The target is a plasmid stabilization protein from Methanomicrobiales. The site for the binder spans a partly hydrophobic helical face, a neighbouring strand and nearby loops.

Target sequence: MTYSIGFSKAGDRDISKLPADVTIRIIKALEKILDDPFVHIQKMKGDHAPPQYKIRVGEYRVILILDKSDNTLLVDGAGHRSTIYKRYGKG

Starting minibinder, 86 residues: DDEKIEDALTFFFAFYRLVKNGKLKNPKQFRGIVKKFFPDDSVDKEKLRERVKKESNDPEVLEIYDKFLEYVDEIRKGLPPKEYFQ

Predicted starting complex, target first:
Amino acid sequence: MTYSIGFSKAGDRDISKLPADVTIRIIKALEKILDDPFVHIQKMKGDHAPPQYKIRVGEYRVILILDKSDNTLLVDGAGHRSTIYKRYGKG
Amino acid sequence: DDEKIEDALTFFFAFYRLVKNGKLKNPKQFRGIVKKFFPDDSVDKEKLRERVKKESNDPEVLEIYDKFLEYVDEIRKGLPPKEYFQ
Repeated sequence: MTYSIGFSKAGDRDISKLPADVTIRIIKALEKILDDPFVHIQKMKGDHAPPQYKIRVGEYRVILILDKSDNTLLVDGAGHRSTIYKRYGKG
Repeated sequence: DDEKIEDALTFFFAFYRLVKNGKLKNPKQFRGIVKKFFPDDSVDKEKLRERVKKESNDPEVLEIYDKFLEYVDEIRKGLPPKEYFQ
């Protein structure tokens, strides 16, 4: 099964505000998951609809939402691990 | 500026791999990230082009690069998004 990556307006905004080296690392991490997405991502706890996933990039987290209708992992947010989960509940 | 070239090169190839494989949806929602690395014309586009040519075995890489620069230009000017990278 092949997945695509998309960005929400919030995800684009969040990532663009991070330090440049972090932004590059996040983009490289996103490209890497295309080969085998579920080896590299972790489903977030809780009973979310749609399902929510995260990837870890150093002290930062990138929040992905699965859109099952077209197999898209939507980047919906990114930020430091100490603050990002306030929008998404527990990691 | 060699640091800007290295960052731009790394970003371009990450973007290129997403786009080349048809894996990037809704590229207009990527504008903030692109503006981060190309906020003005300070990146030497011809020097970057030579680096892109050296770093890839894809015979189409320069065509994709040229389309990417059109996309960057439109983002910087705030123009309506076009369908690129099909």

Every structure and outcome here is computed, and none is measured. Each variant is made from the best design so far, called the template, and compared with it. Edits always refer to the binder.

Binder Arg17 forms a salt bridge with target Glu31, while binder Lys23 touches target Thr2 and Leu34 and pairs with the Ile5 backbone. Which way does predicted affinity move with R17W+K23S? Hardly at all, so the template stays. Trp17 rests against Glu31 without the salt bridge, and Ser23 keeps the backbone hydrogen bond, suggesting that neither original side chain is essential.

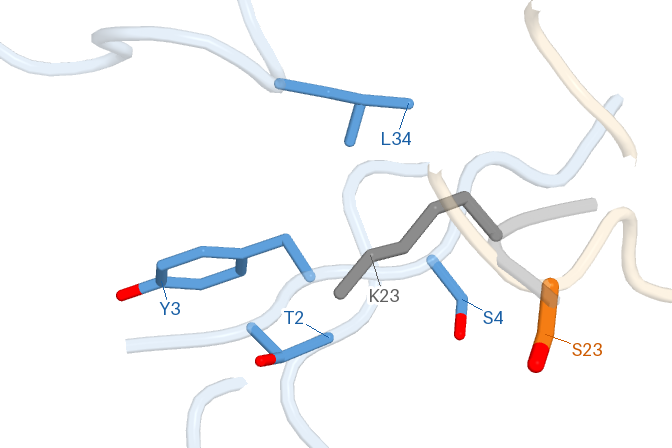
K23S is shown with the old side chain in gray, the new one in orange, and target Thr2, Tyr3, Ser4 and Leu34 in blue. In every panel, a dashed line is a polar contact in that particular model; the text counts only contacts that most of the models share.

Binder Lys25 contacts target Ser4, Ile5 and Asp70; binder Phe30 lies against target Phe7 and Ile27; and binder Lys36 hydrogen-bonds to the target backbone at Ser16 and Leu18. Would K25T+F30M+K36W strengthen the grip? No, the predicted grip is far weaker. No reliable pose emerges. Losing the lysines' polar contacts may contribute, but the edits cannot be separated.

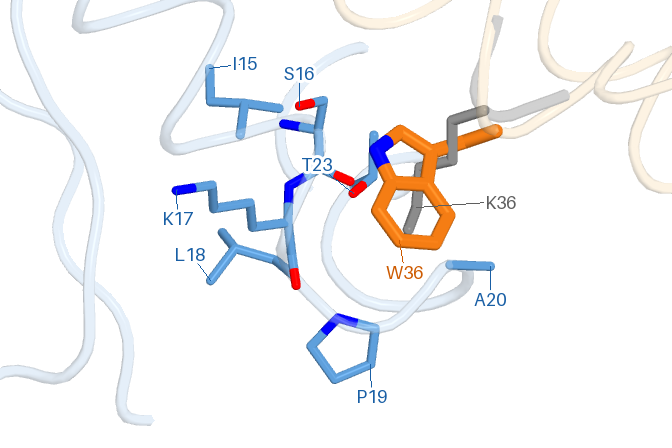
K36W is overlaid on the template's pose, near target Ser16, Leu18, Ala20 and Thr23.

Binder Arg31 and Ile33 both make backbone hydrogen bonds to target Asp12, and Ile33 nestles among target Phe7, Ile15 and Ser16. Does R31N+I33W compromise recognition? Yes, predicted recognition suffers greatly. The binder cannot be placed with confidence. Tryptophan may be too large for the isoleucine's niche, though R31N could share the blame.

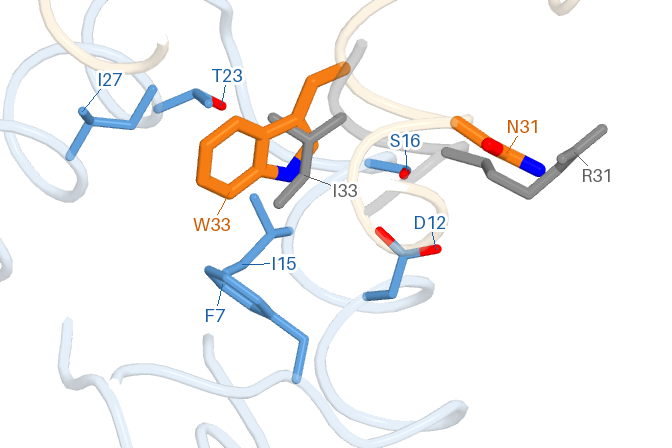
R31N+I33W is shown with target Phe7, Asp12, Ile15 and Ser16.

Binder Ala14 touches target Ile27, and binder Lys25 forms a salt bridge with target Asp70. Where does predicted affinity go with A14M+K25E? Downward. The pose is uncertain, so repulsion between Glu25 and Asp70 is only a plausible explanation, and the methionine's part is unknown.

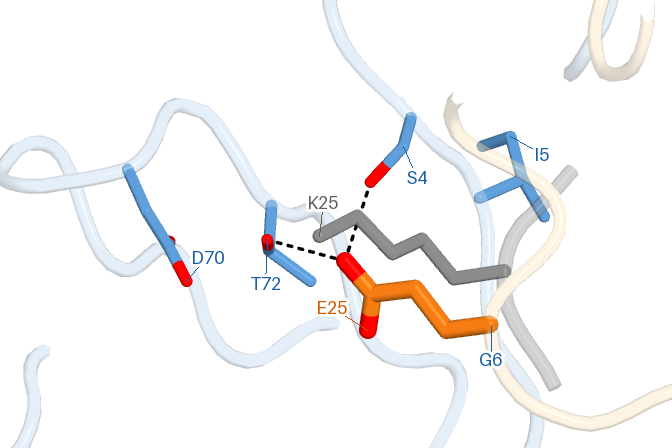
K25E is shown with target Ser4, Ile5, Asp70 and Thr72.

Besides that salt bridge, binder Lys25 touches target Ser4 and pairs with the Ile5 backbone. Would K25R tighten the grip? No, predicted binding stays roughly where it was. Arg25 preserves these interactions and adds packing against target Asp70 and Thr72. The two positive side chains seem interchangeable, and the template keeps lysine.

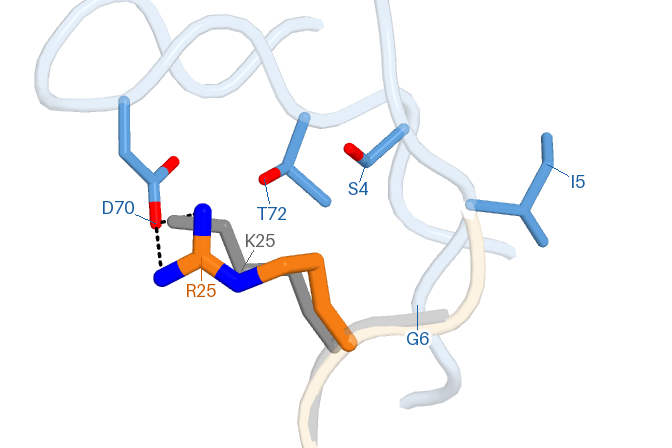
K25R is shown with target Ser4, Ile5, Asp70 and Thr72.

Binder Arg17 pairs with target Glu31, binder Lys23 meets target Thr2, Ile5 and Leu34, and binder Leu24 leans on target Phe7. Does R17A+K23M+L24R compromise recognition? No, predicted recognition is about the same, and the template stays. The Glu31 salt bridge and the backbone bonds to Ile5 disappear, with Met23 and Arg24 only grazing the strand. A new hydrogen bond from binder Asn21 to Glu31 may partly compensate.

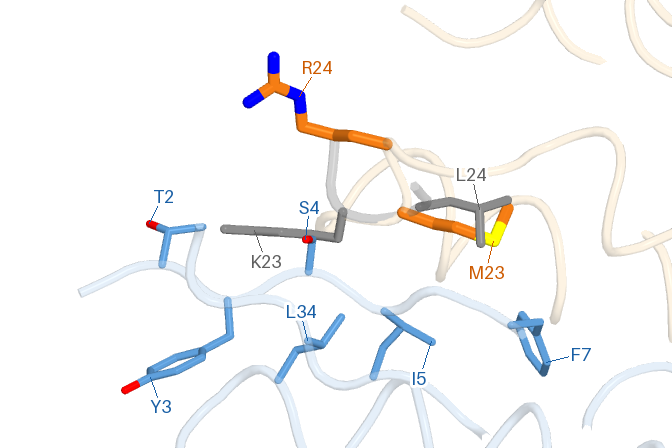
K23M+L24R is shown with target Ser4, Ile5, Phe7 and Leu34.

Gln29, in a binder loop, rests on target Phe7. Which direction does predicted affinity take with Q29W? It stays about level, and the edit is dropped. Trp29 also reaches target Ser8 and Lys9, but binder Leu18 and Phe30 lose their respective contacts with target Glu31 and Ile27. The gains and losses may cancel.

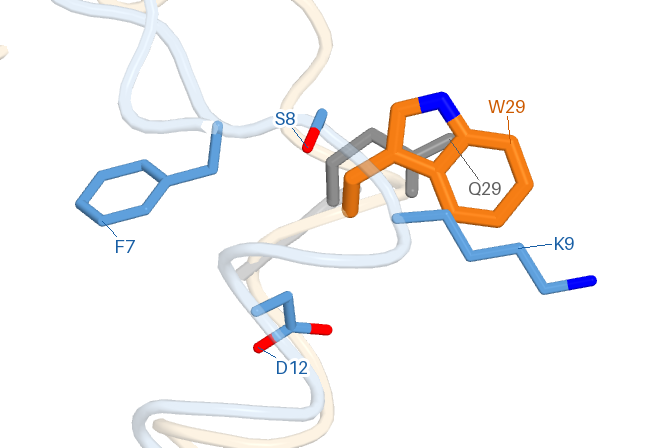
Q29W is shown with target Phe7, Ser8, Lys9 and Asp12.

Thr10, in the binder's first helix, sits against target Ile24. Would T10D strengthen the grip? Yes, predicted binding strengthens, and this variant becomes the template. Asp10 still touches Ile24, while binder Phe11 gains packing against target Ile27 and binder Asn21 hydrogen-bonds to target Glu31. The negative charge may suit nearby target Lys28, although no salt bridge between them appears in this variant.

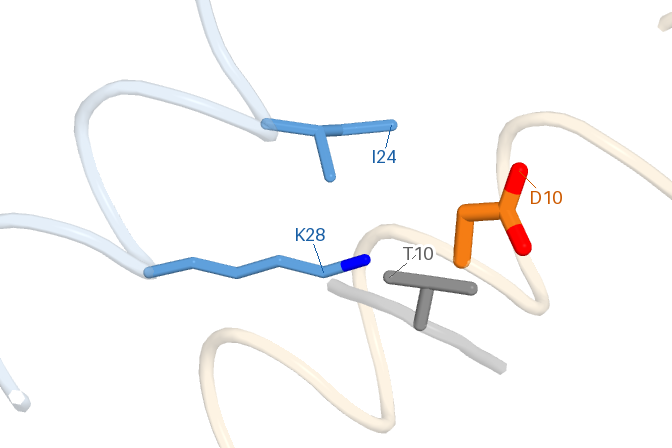
T10D is shown with target Ile24 and Lys28.

Binder Asp1 has no lasting target contact, while binder Ala14 and Gln29 touch target Ile27 and Phe7, respectively. Does D1S+A14L+Q29N compromise recognition? No, predicted recognition improves, and all three edits enter the template. Leu14 spreads across target Ile24, Ile27 and Lys28, Asn29 hydrogen-bonds to the Phe7 backbone, and Ser1 stays out of contact. Binder Gly22 also gains a backbone bond to target Ser4. Fuller hydrophobic packing and the new bonds could both help, but no edit is isolated.

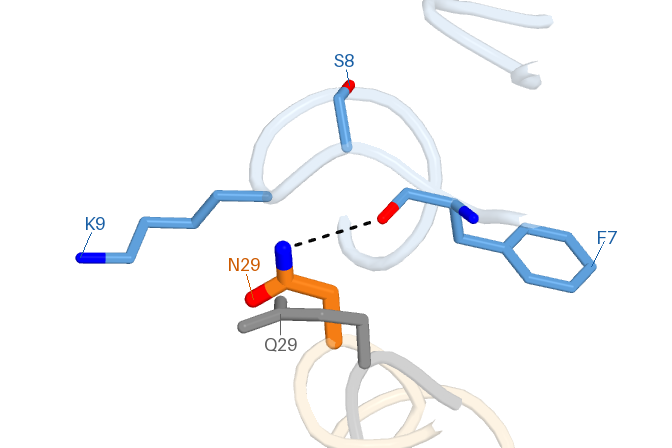
Q29N is shown with target Phe7, Ser8 and Lys9.

In the binder's second helix, Lys36 bonds to the backbone of target Ser16 and Leu18, and its neighbour Phe37 covers target Ala20, Thr23 and Ile24. Which way does predicted affinity move with K36L+F37M? Downward. Leu36 retains some packing but cannot make those hydrogen bonds, and Met37 misses Thr23. Either loss could explain the decline.

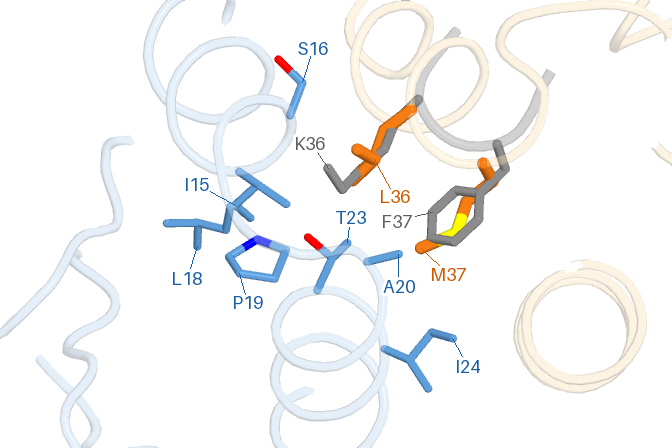
K36L+F37M is shown with target Ser16, Leu18, Ala20, Thr23 and Ile24.

Binder Lys23 contacts target Ile5 and Leu34, and the backbone of binder Arg31 bonds to target Asp12. Would K23F+R31S firm up the grip? No, predicted binding is little changed, and the template stays. Phe23 keeps both contacts, whereas Ser31 only brushes Asp12. Binder Gly22 and Lys25 lose their bonds to target Ser4, Ile5 and Asp70, so this region appears forgiving.

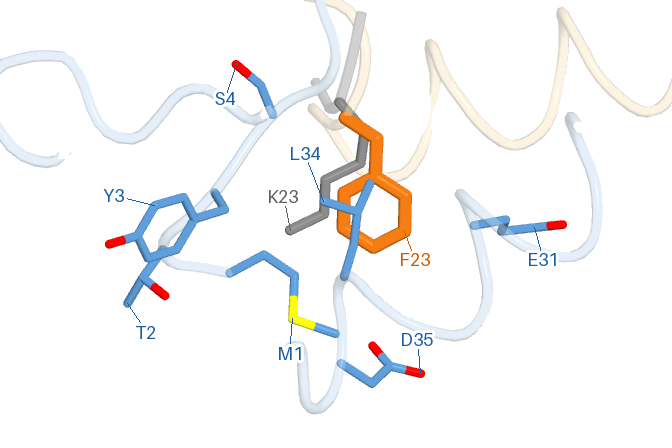
K23F is shown with target Tyr3, Ser4, Leu34 and Asp35.

Binder Asn29 bonds to the backbone of target Phe7 and lies along Ser8 and Lys9. Does N29K compromise recognition? No, predicted recognition is essentially unaffected, and asparagine stays in the template. Lys29 makes only glancing contacts, which suggests that the asparagine's hydrogen bond is dispensable.

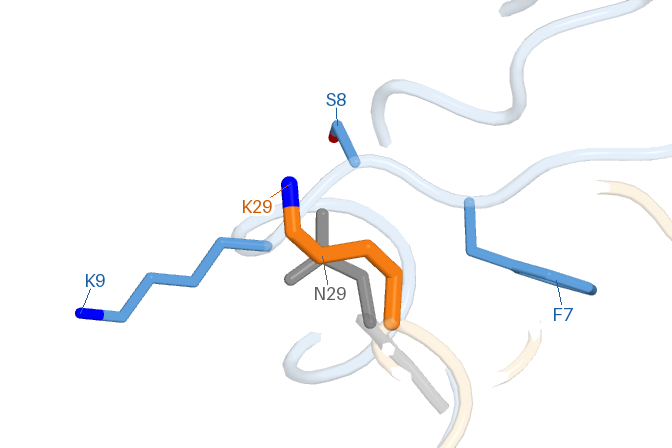
N29K is shown with target Phe7, Ser8 and Lys9.

With binder Asn29 bonded to target Phe7, and binder Phe37 over target Ala20, Thr23 and Ile24, where does N29R+F37H take predicted affinity? Steeply downward. Arg29 loses the backbone bond. His37 hydrogen-bonds to Thr23 but leaves Ile24, and binder Lys36 lifts off Ala20 and Thr23. Since position 29 tolerates lysine, poorer hydrophobic packing at 37 is the likelier cause.

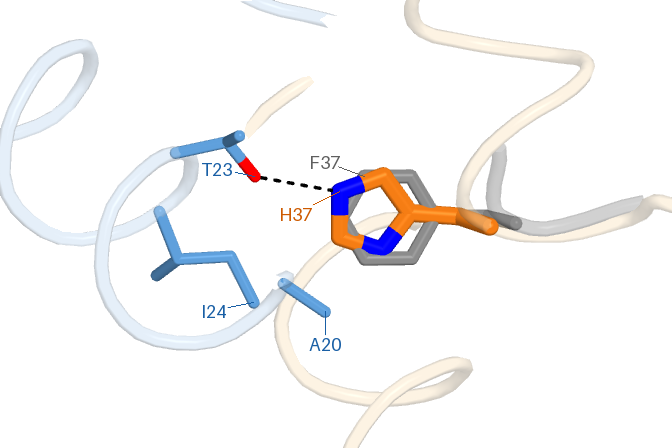
F37H is shown with target Ala20, Thr23 and Ile24.

Binder Asn29 and Phe30 both lie against target Phe7. Would N29F+F30S strengthen the grip? No, it greatly weakens the predicted grip. Phe29 now meets target Ile27, Ser30 bonds to target Asp12, and binder Gly22 and Lys25 lose contacts with the target strand. Neither new residue covers Phe7, so moving the aromatic ring one position earlier seems to rearrange the loop unfavorably.

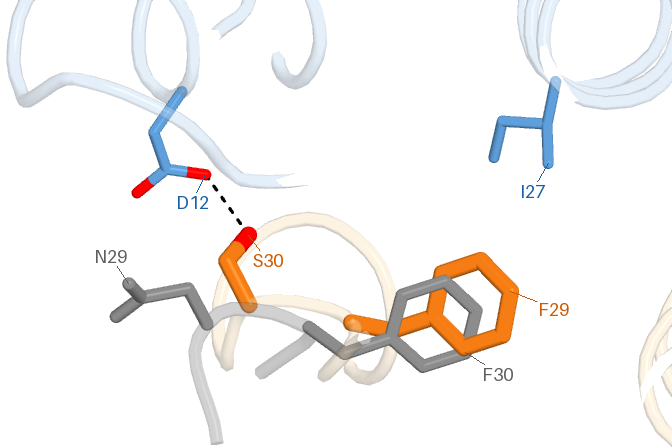
N29F+F30S is shown near target Asp12 and Ile27, with the template overlaid on the variant's pose.

Binder Arg17 forms a salt bridge with target Glu31, and binder Phe37 occupies the patch around target Thr23. Does R17E+F37S compromise recognition? Yes, predicted recognition is badly compromised, and no dependable pose is found. Glu17 would bring like charges together and Ser37 would leave the patch uncovered, so both may contribute.

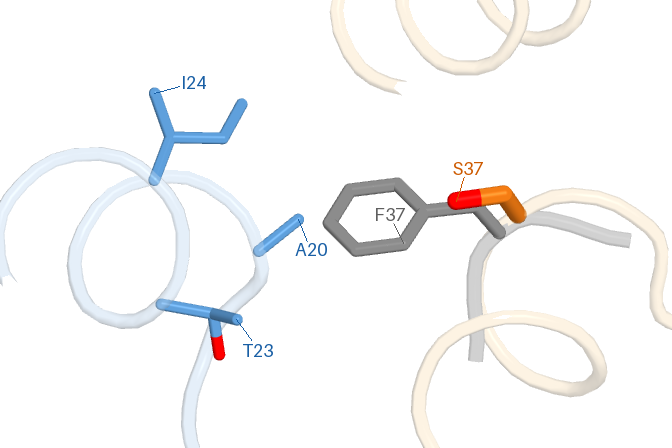
F37S is shown with target Ala20, Thr23 and Ile24.

Binder Asp7 grazes target Ala20, binder Leu14 spans target Ile24, Ile27 and Lys28, and binder Asn29 bonds to target Phe7. Which way does predicted affinity move with D7E+L14S+N29K? Downward. Glu7 remains peripheral, Ser14 reaches only Ile27, and Lys29 lacks the backbone bond, although binder Asp10 gains a salt bridge with Lys28. Because N29K alone changes little, losing the leucine's hydrophobic bulk is the most plausible reason.

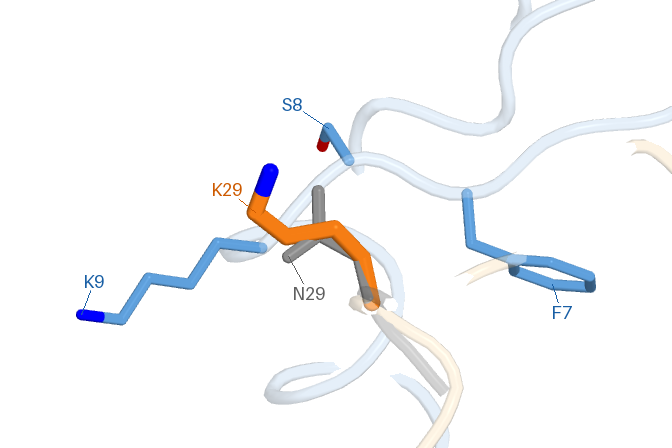
N29K is shown with target Phe7, Ser8 and Lys9.

Neither Phe13, in the binder's first helix, nor Asn26, in the following loop, touches the target consistently. Would F13L+N26R strengthen the grip? Yes, predicted binding strengthens, and both edits join the template. Leu13 and Arg26 make no lasting target contact either, and binder Arg31 loses its bond to target Asp12. The contacts do not explain this gain.

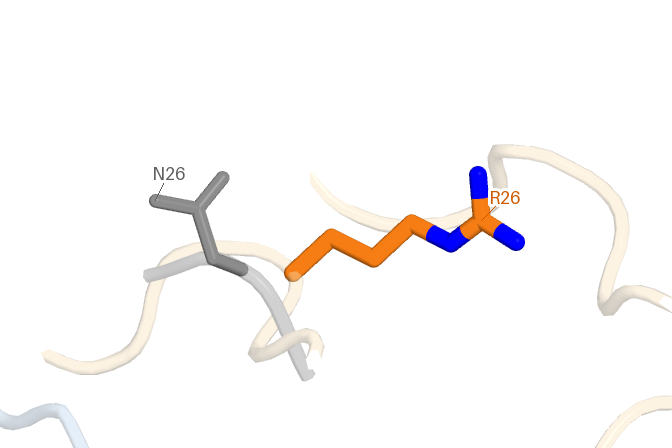
N26R is shown with no target residue near enough to draw.

Binder Phe37 still covers target Ala20, Thr23 and Ile24. Does F37R compromise recognition? Yes, predicted recognition worsens. The pose shifts, Arg37 retains only Ile24, and binder Leu14 and Leu18 slip off target Lys28 and Glu31, respectively. A flexible, charged side chain seems a poor substitute for the ring on this largely nonpolar patch.

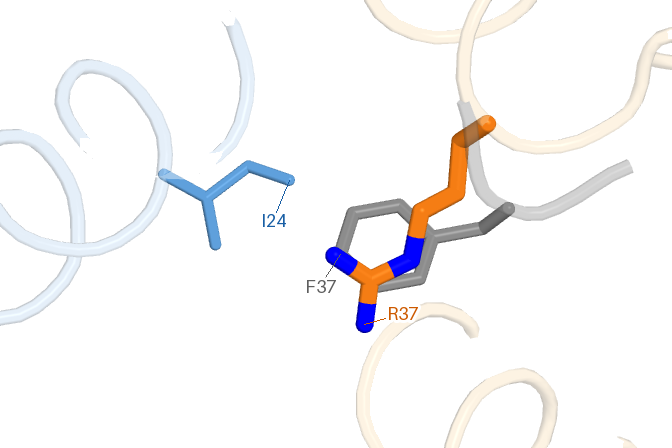
F37R is shown near target Ile24, with the template overlaid on the variant's pose.

The best design overall carries D1S+T10D+F13L+A14L+N26R+Q29N. It is predicted to bind far better than the starting design, with a confidently modelled interface.

Final sequence: SDEKIEDALDFFLLFYRLVKNGKLKRPKNFRGIVKKFFPDDSVDKEKLRERVKKESNDPEVLEIYDKFLEYVDEIRKGLPPKEYFQ

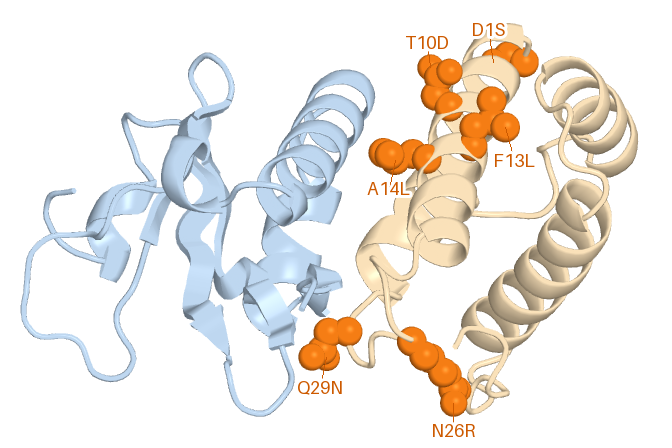
The whole final complex shows the target in pale blue and the binder in pale orange, with side chains that differ from the start as orange spheres.

The predictions favor a binder that covers the target's helical face with hydrophobic side chains: Phe37 over target Ala20, Thr23 and Ile24, and Leu14 against target Ile27 and Lys28. Every variant replacing Phe37 fares worse, although only F37R tests that position alone. They also favor keeping binder Phe30 and Ile33 against target Phe7, and binder Lys36 bonded to the backbone of target Ser16 and Leu18. Those preferences, like the one for Leu14, rest on combined edits.

Aspartate at binder position 10 is the only edit shown to improve predicted binding by itself, while Leu13 and Arg26 help as a pair for reasons that remain unclear. Backbone hydrogen bonds link the binder to the target strand and to target Asp12, and binder positions 17, 23, 29 and 31 accept varied side chains. Position 25 takes either lysine or arginine opposite target Asp70. The predictions argue against polar or charged residues at binder position 37 and, more tentatively, against serine at 14 or 30, tryptophan at 33 or 36, and acidic side chains facing target Glu31 or Asp70.